# Mutating a minibinder against a phosphoglycerate mutase

The target is a 2,3-bisphosphoglycerate-dependent phosphoglycerate mutase from Paenibacillaceae. Its binding site spans loops and short stretches of helix, mixing aromatic side chains, charges and exposed backbone.

Target sequence: MNTMLYLIRHAESPYVAGKELERGLSPKGQRDAERAKVILHNRVIDCFYSSPYARAVLTITPLAQERMRKIQLINDLRERTIGDIADTGFYEAKRLVYQDFTFSFPHGESSERAQKRGIQVVEQLLTQHKGKSVAIGIHGDIMTLMLHYFDPHYDFDFWQSTSMPDIYKAEFSGLQLVKVTREWNEYS

Starting minibinder, 87 residues: SLETLEDAIDLIDFLKNIQARKAAGEKSAALQEDEYNFRKRFESFFGHHKELHENPDPNKYDLESLAKILEPAIPEAFDAYLASLLQ

Backbone model:
């Protein structure tokens, strides 16, 4: 019996200096969190986990509340820290960290290091929840890197293709990725 | 519709936030990421609302030019919303 991980990239969150942990969702992000609940309404979801960052928690909160379930926090689901990119440009900075998994900007986290901590969580959840379905509130880079571990096709181009929020259902047979389905539609 | 109007308003507010931060001299990775995300949302919005503008490529324009494309969408969406209330 396969295990389902619903990987849910957080919705839009306005930047607030010094408030990275607690910054919430924009008005659009709040509407999109409700839309995520609607999209997943008829899906079996047994357990809820999230990065501890408010934007990730808040994106799955409408669904978790509908199911009367608590959201359990896992620090290693936090976003990859890109570091000091100076005048490199955000697009090029992202391309570089995906091009060379060992590379990091000053004060940043390499793709290899972020992937390792993300995979430790994935393997833990797959072991604990065999045959169940789990919703996971996370971020764009960490989601891509978790999928990349199982299938290198999930690379920089995949990261570019994702939206904010986004929803991917990842089906596992044991620890083996079997199928990934995108569940998010901006206008659903 | 109301959703279209809300999306247009949110998008121009996002743009104004980015412009204010640039004017204040911010040069952070966070600002660069927000500009990237704004351009993706801009493209998605007009991709789903082609009646407001032919799906423009946001990467061909500076932020001032993107504002000129986006600004007419608000009154058009508002008029459409008002018309829907009168039906």
């Amino acid at each position: 019996m396969n295990t389902m991980l619903y990987l849910i990239r957080h919705a839009e969150s306005p930047y607030v200096a010094g408030k990275e942990l607690e910054r919430g969702l924009s008005p659009k992000g709040q509407r999109d969190a409700e839309r995520a609940k609607v999209i997943l309404h008829n899906r079996v979801i047994d357990c809820f986990y999230s990065s501890p960052y408010a934007r990730a928690v808040l994106t799955i909160t409408p669904l978790a509340q509908e199911r009367m379930r608590k959201i359990q926090l896992i620090n290693d689901l936090r976003e990859r820290t890109i570091g000091d990119i100076a005048d490199t440009g955000f697009y090029e900075a992202k391309r570089l960290v995906y091009q060379d998994f060992t590379f990091s900007f000053p004060h940043g986290e390499s793709s290899e290091r972020a992937q390792k901590r993300g995979i430790q969580v994935v393997e833990q959840l797959l072991t604990q929840h065999k045959g169940k379905s789990v919703a996971i509130g996370i971020h764009g880079d960490i989601m891509t890197l978790m999928l990349h571990y199982f299938d290198p096709h999930y690379d920089f181009d995949f990261w570019q293709s994702t939206s904010m929020p986004d929803i991917y259902k990842a089906e596992f047979s044991g620890l083996q990725l079997v199928k990934v389905t995108r569940e998010w539609n901006e206008y659903s | 519709s109301l959703e279209t109007l809300e999306d247009a308003i949110d998008l121009i507010d996002f743009l104004k936030n980015i412009q204010a931060r640039k004017a204040a001299g911010e040069k952070s990775a966070a600002l660069q990421e927000d500009e990237y995300n704004f351009r993706k949302r801009f493209e998605s919005f007009f991709g789903h609302h082609k009646e407001l503008h032919e799906n423009p490529d946001p990467n061909k324009y500076d932020l001032e030019s993107l504002a000129k494309i986006l600004e007419p969408a608000i009154p058009e969406a508002f008029d459409a919303y008002l018309a829907s209330l009168l039906q």

The binder's first helix lies against target Glu12, Tyr15, Lys28 and Arg31, and its second reaches Ile85, Phe90 and Trp159. Each round mutates the best design so far, the baseline. However plausible they look, all structures and binding effects here are predictions, not measurements.

## Round 1: Glu33Pro

In the Glu33Pro variant, predicted binding is far weaker than in the baseline. Binder Glu33 rests against target Phe90, and with proline no reliable complex emerges. Proline probably both removes that contact and disrupts the second helix.

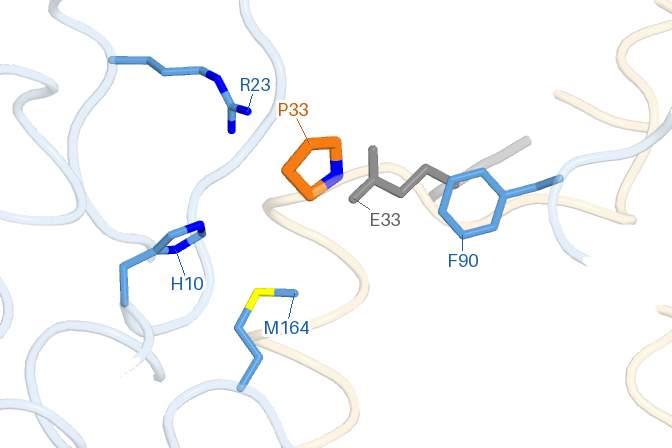
Glu33Pro laid onto the earlier pose near target His10, Arg23, Phe90 and Met164, with the old side chain gray, the new one orange and target residues blue. Throughout, dashed lines are the polar contacts of just the one model drawn; the text follows the consensus of the predictions, so the two can differ.

## Round 2: Arg41Gln

For Arg41Gln, the modelled interface binds worse. Arg41, on the second helix, touches target Lys28 and forms a salt bridge with Glu12. The variant's placement is uncertain, but losing that bridge likely outweighs any relief from repulsion by Lys28.

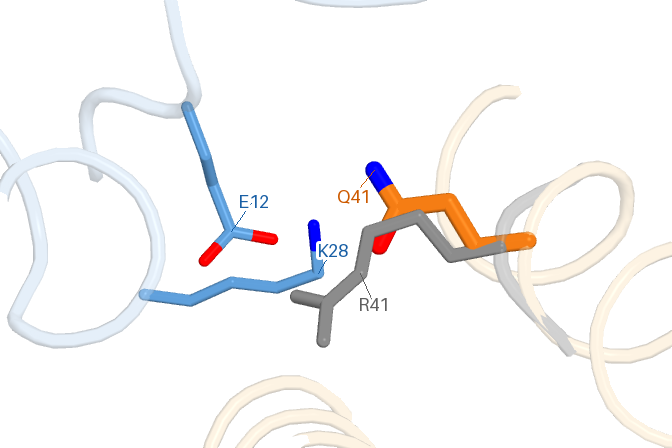
Arg41Gln with target Glu12 and Lys28.

## Round 3: Gln32Trp

If Gln32Trp is introduced, predicted binding suffers badly. Gln32, also on the second helix, sits against target Ile85 and hydrogen-bonds to the backbone of Ala86, Gly89 and Phe90. Tryptophan yields no dependable pose, plausibly because its bulky ring cannot reproduce an amide's bonds.

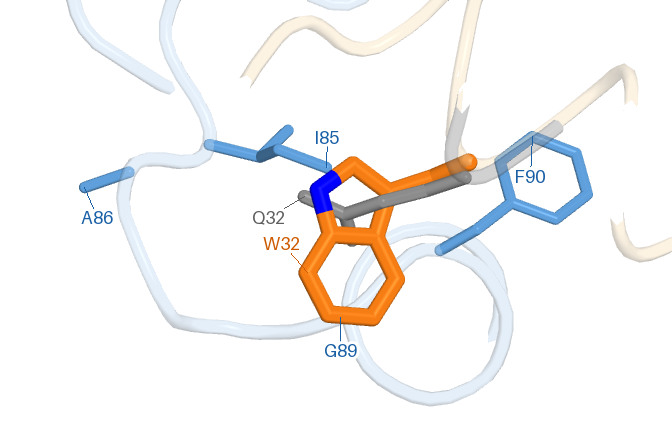
Gln32Trp with target Ile85, Ala86, Gly89 and Phe90.

## Round 4: Pro75Ile

Relative to the baseline, Pro75Ile is predicted to bind better, and it is carried forward. Neither residue at this third-helix position makes lasting contact with the target. Elsewhere, binder Asp7 gains contact with target Lys28, while Gln32 loses its bond to Gly89. These shifts don't clearly explain the gain, though replacing proline may steady the helix.

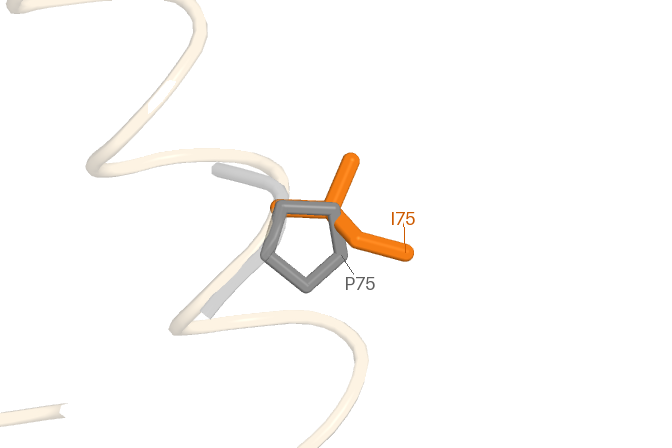
Pro75Ile, with no target residue close enough to draw.

## Round 5: Glu6Asn

With Glu6Asn, the computed hold on the target is weaker. Glu6, on the first helix, forms a salt bridge with target Arg31, which the shorter, neutral asparagine only grazes. Binder Asp7 also loses contact with Lys28. This basic patch seems to favor acidic partners.

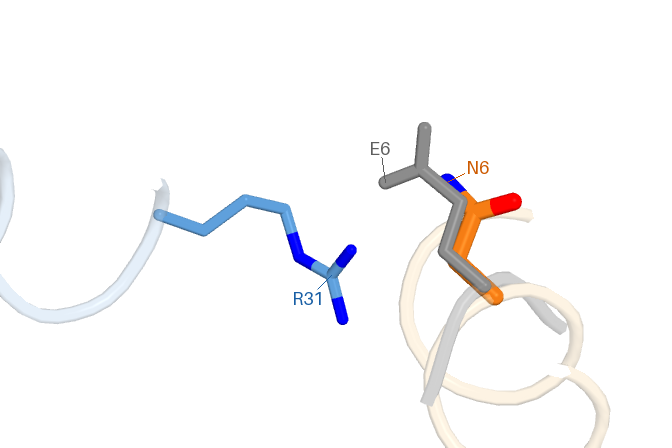
Glu6Asn with target Arg31.

## Round 6: Glu3Gln

For Glu3Gln, the interface is expected to bind about the same, so the baseline stands. Near the start of the first helix, Glu3 merely brushes target Ser188, and glutamine brushes Glu186 and Tyr187. The Asp7 contact with target Lys28 disappears again, but position 3 itself has little to lose in this pose.

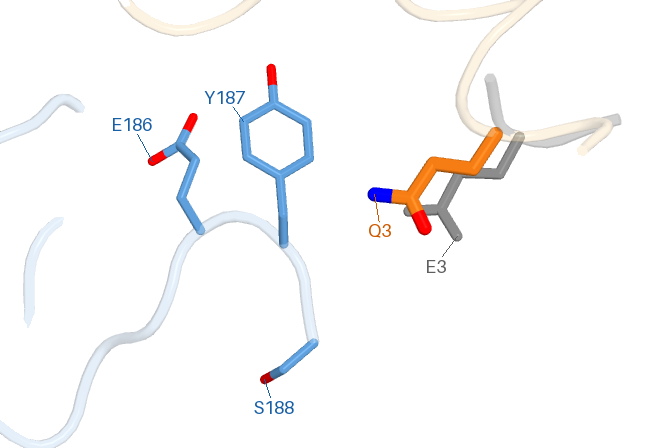
Glu3Gln with target Glu186, Tyr187 and Ser188.

## Round 7: Tyr36Asp

Introducing Tyr36Asp greatly impairs predicted binding. Tyr36, on the second helix, nestles against target Phe90 and Trp159, and the variant has no trustworthy placement. A small, charged aspartate is presumably a poor substitute for a ring among these aromatics.

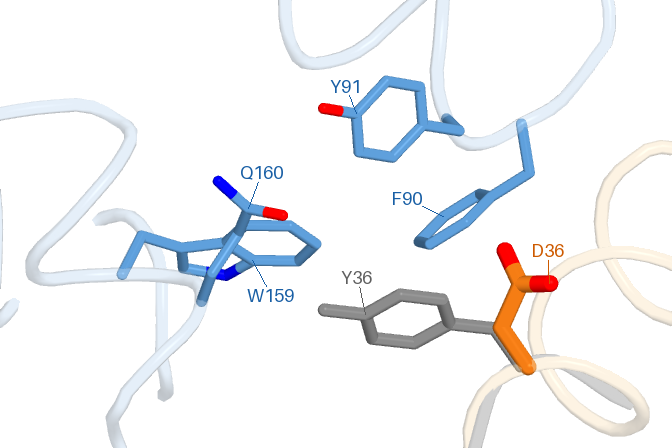
Tyr36Asp laid onto the earlier pose, with target Phe90, Tyr91, Trp159 and Gln160.

## Round 8: Gln32Ile/Asp34Trp

Compared with the baseline, Gln32Ile/Asp34Trp is predicted to bind far worse. Ile32 trades a hydrogen bond to the target's Phe90 backbone for nonpolar contact with Ile85 and Phe90. On the same helix, Trp34 covers target Pro14 and Tyr15, where aspartate only skimmed Tyr15.

Binder Glu26 and Ser28 gain hydrogen bonds to Tyr15, but the first helix loses contacts with target Lys28 and Arg31. Neither mutation can be blamed alone.

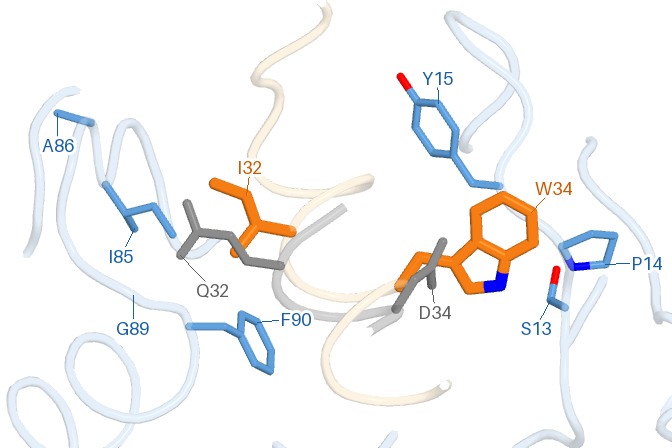
Gln32Ile/Asp34Trp with target Ser13, Pro14, Tyr15, Ile85, Ala86, Gly89 and Phe90.

## Round 9: Glu33Leu

In the Glu33Leu variant, modelled binding is much weaker than in the baseline. Leucine might seem a natural replacement for glutamate beside target Phe90, yet no convincing complex forms. Since leucine suits helices, helix disruption is unlikely to be the whole story at this position.

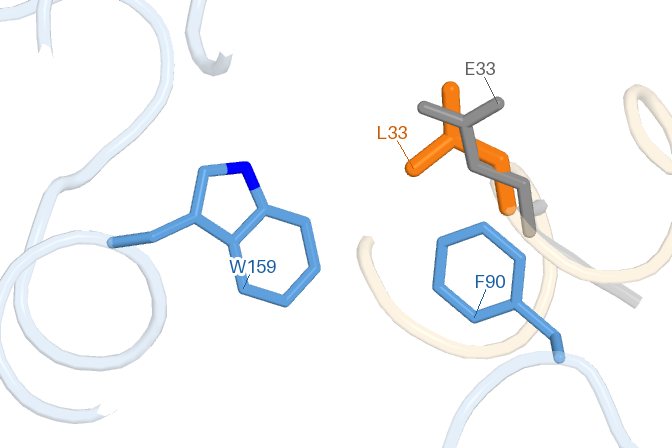
Glu33Leu with target Phe90 and Trp159.

## Round 10: Glu33Ile

For Glu33Ile, the predicted interface binds far worse. The glutamate's contact with target Phe90 again gives way to an unresolved pose, suggesting that hydrophobic bulk cannot replace a flexible chain with a polar tip.

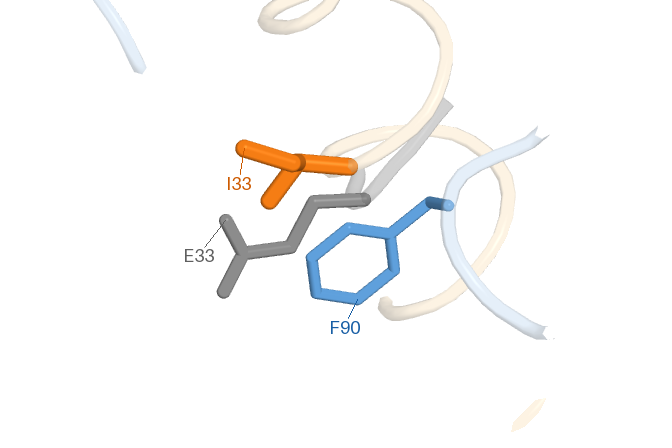
Glu33Ile with target Phe90.

## Round 11: Gln32Met

If Gln32Met is introduced, binding is expected to weaken. Methionine touches target Gly89 but gives up glutamine's hydrogen bond to the Phe90 backbone. The two side chains are similar in size, which points to the amide as the useful feature.

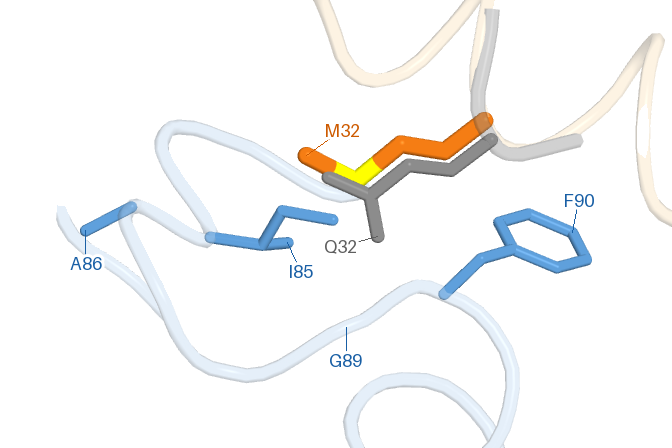
Gln32Met with target Ile85, Ala86, Gly89 and Phe90.

## Round 12: Glu33Lys

Relative to the baseline, Glu33Lys is predicted to bind worse. Lysine keeps the contact with target Phe90 but brings a positive charge near Arg23, and the first helix loses contacts with Glu12 and Lys28. The penalty is milder than for proline, leucine or isoleucine, so this spot seems to want a long, polar side chain, preferably acidic.

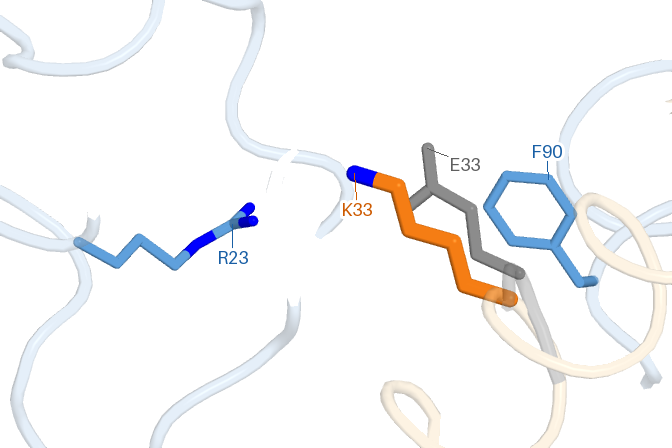
Glu33Lys with target Arg23 and Phe90.

## Round 13: Phe14Trp/Ala30Glu

In the Phe14Trp/Ala30Glu variant, predicted binding is stronger, and it becomes the baseline. Trp14 on the first helix still meets target Glu12, and Glu30 on the second still meets Tyr15, each with a larger side chain.

The contacts shift around them. Binder Glu3 now forms a salt bridge with target Arg31 and Asp34 settles against Tyr15, while Glu6, Asp7 and Asp10 lose contacts with Arg31 or Lys28. The gain may come from this reseating, and the credit belongs to the pair.

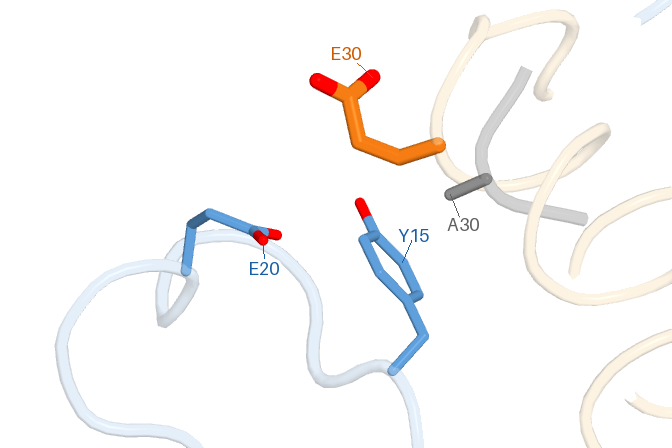
Ala30Glu with target Tyr15 and Glu20.

## Round 14: Gln32Trp

For Gln32Trp on the new baseline, the modelled interface binds worse. The ring lies against target Ile85 and Phe90, but the backbone hydrogen bonds to Ala86, Gly89 and Phe90 are gone. Nonpolar contact apparently cannot make up for them.

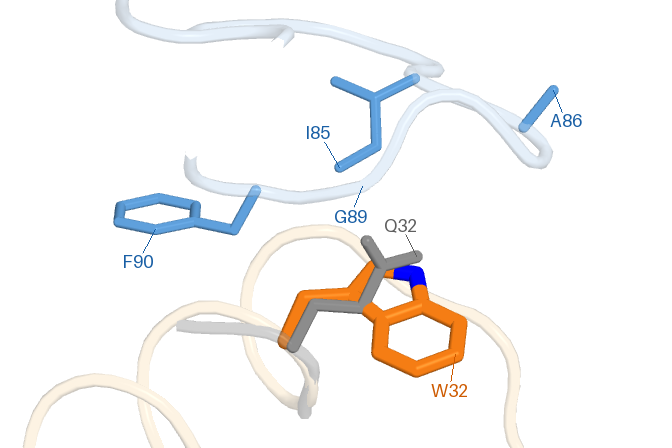
Gln32Trp with target Ile85, Ala86, Gly89 and Phe90.

## Round 15: Asn17Tyr

Introducing Asn17Tyr improves predicted binding, and the mutation is kept. Asn17, on the first helix, hardly reaches target Tyr15. Tyrosine lies along Tyr15 and Val16 and hydrogen-bonds to the Ala17 backbone, so its ring and hydroxyl both seem to suit this loop.

Nearby, binder Trp14 gains contact with target Pro14, Glu26 meets Tyr15, and Arg21 shifts from Tyr15 to Ala17.

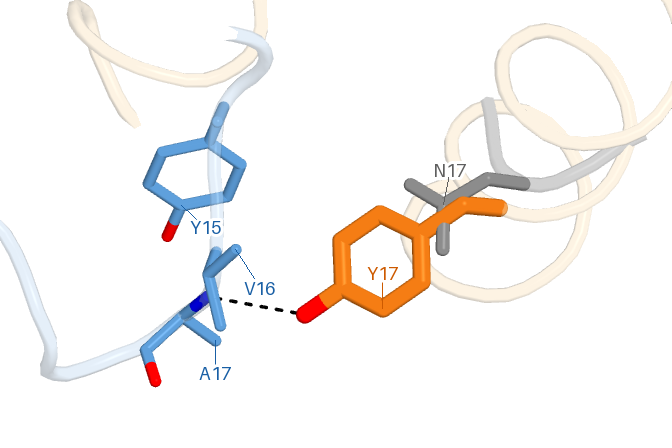
Asn17Tyr with target Tyr15, Val16 and Ala17.

## Round 16: Glu3Asp/Asp34Leu

Against the baseline, Glu3Asp/Asp34Leu is expected to bind far worse. The shorter Asp3 still touches target Arg31 but loses the salt bridge. Leu34 keeps contact with target Tyr15 but loses Pro14 and the hydrogen bond to Tyr15's backbone.

Binder Gln32 regains its bond to Gly89, while the first helix loses contacts with Pro14, Ala17 and Pro27. Either mutation, or both, could be responsible.

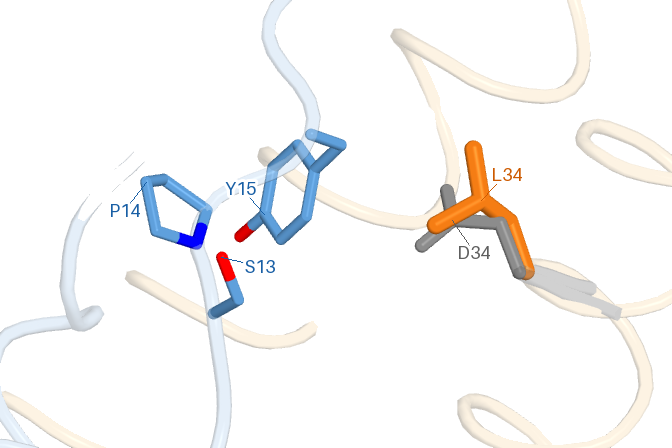
Asp34Leu with target Ser13, Pro14 and Tyr15.

## The resulting design

The best design combines Pro75Ile, Phe14Trp/Ala30Glu and Asn17Tyr. It is predicted to bind far better than the start, with a confidently modelled interface.

Final sequence: SLETLEDAIDLIDWLKYIQARKAAGEKSAELQEDEYNFRKRFESFFGHHKELHENPDPNKYDLESLAKILEPAIIEAFDAYLASLLQ

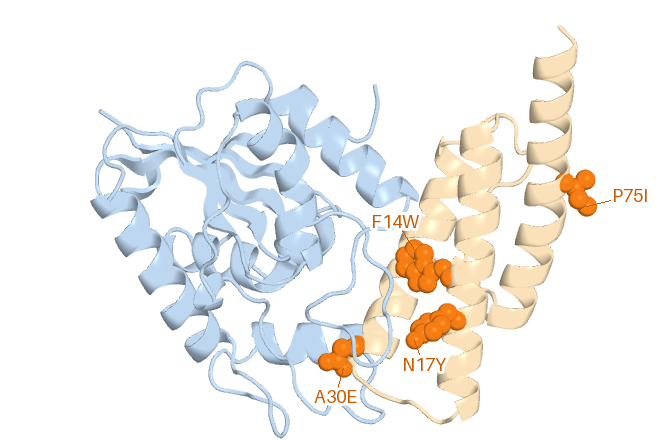
The final complex, with the target pale blue, the binder pale orange and the mutated side chains as orange spheres.

## What this target wants

The predictions favor a second helix that keeps four residues: Gln32 for the target's backbone around Ala86 and Phe90, Glu33 beside Phe90, aromatic Tyr36 against Phe90 and Trp159, and positive Arg41 opposite Glu12.

On the first helix, they favor acidic side chains facing target Arg31, finally Glu3 and Asp7, and a tyrosine at position 17 for the loop from Tyr15 to Ala17. Binder Trp14 and Glu30 are supported only as a pair, and Asp34's bond to that loop looks worth keeping, though it is never tested alone. Away from the interface, isoleucine is preferred to proline at 75.

The changes to avoid are hydrophobic replacements at binder positions 32 and 33, proline or positive charge at 33, loss of the ring at 36, and neutralizing an engaged salt bridge. In these models, added bulk pays off where it extends contact while the key polar interactions stay in place.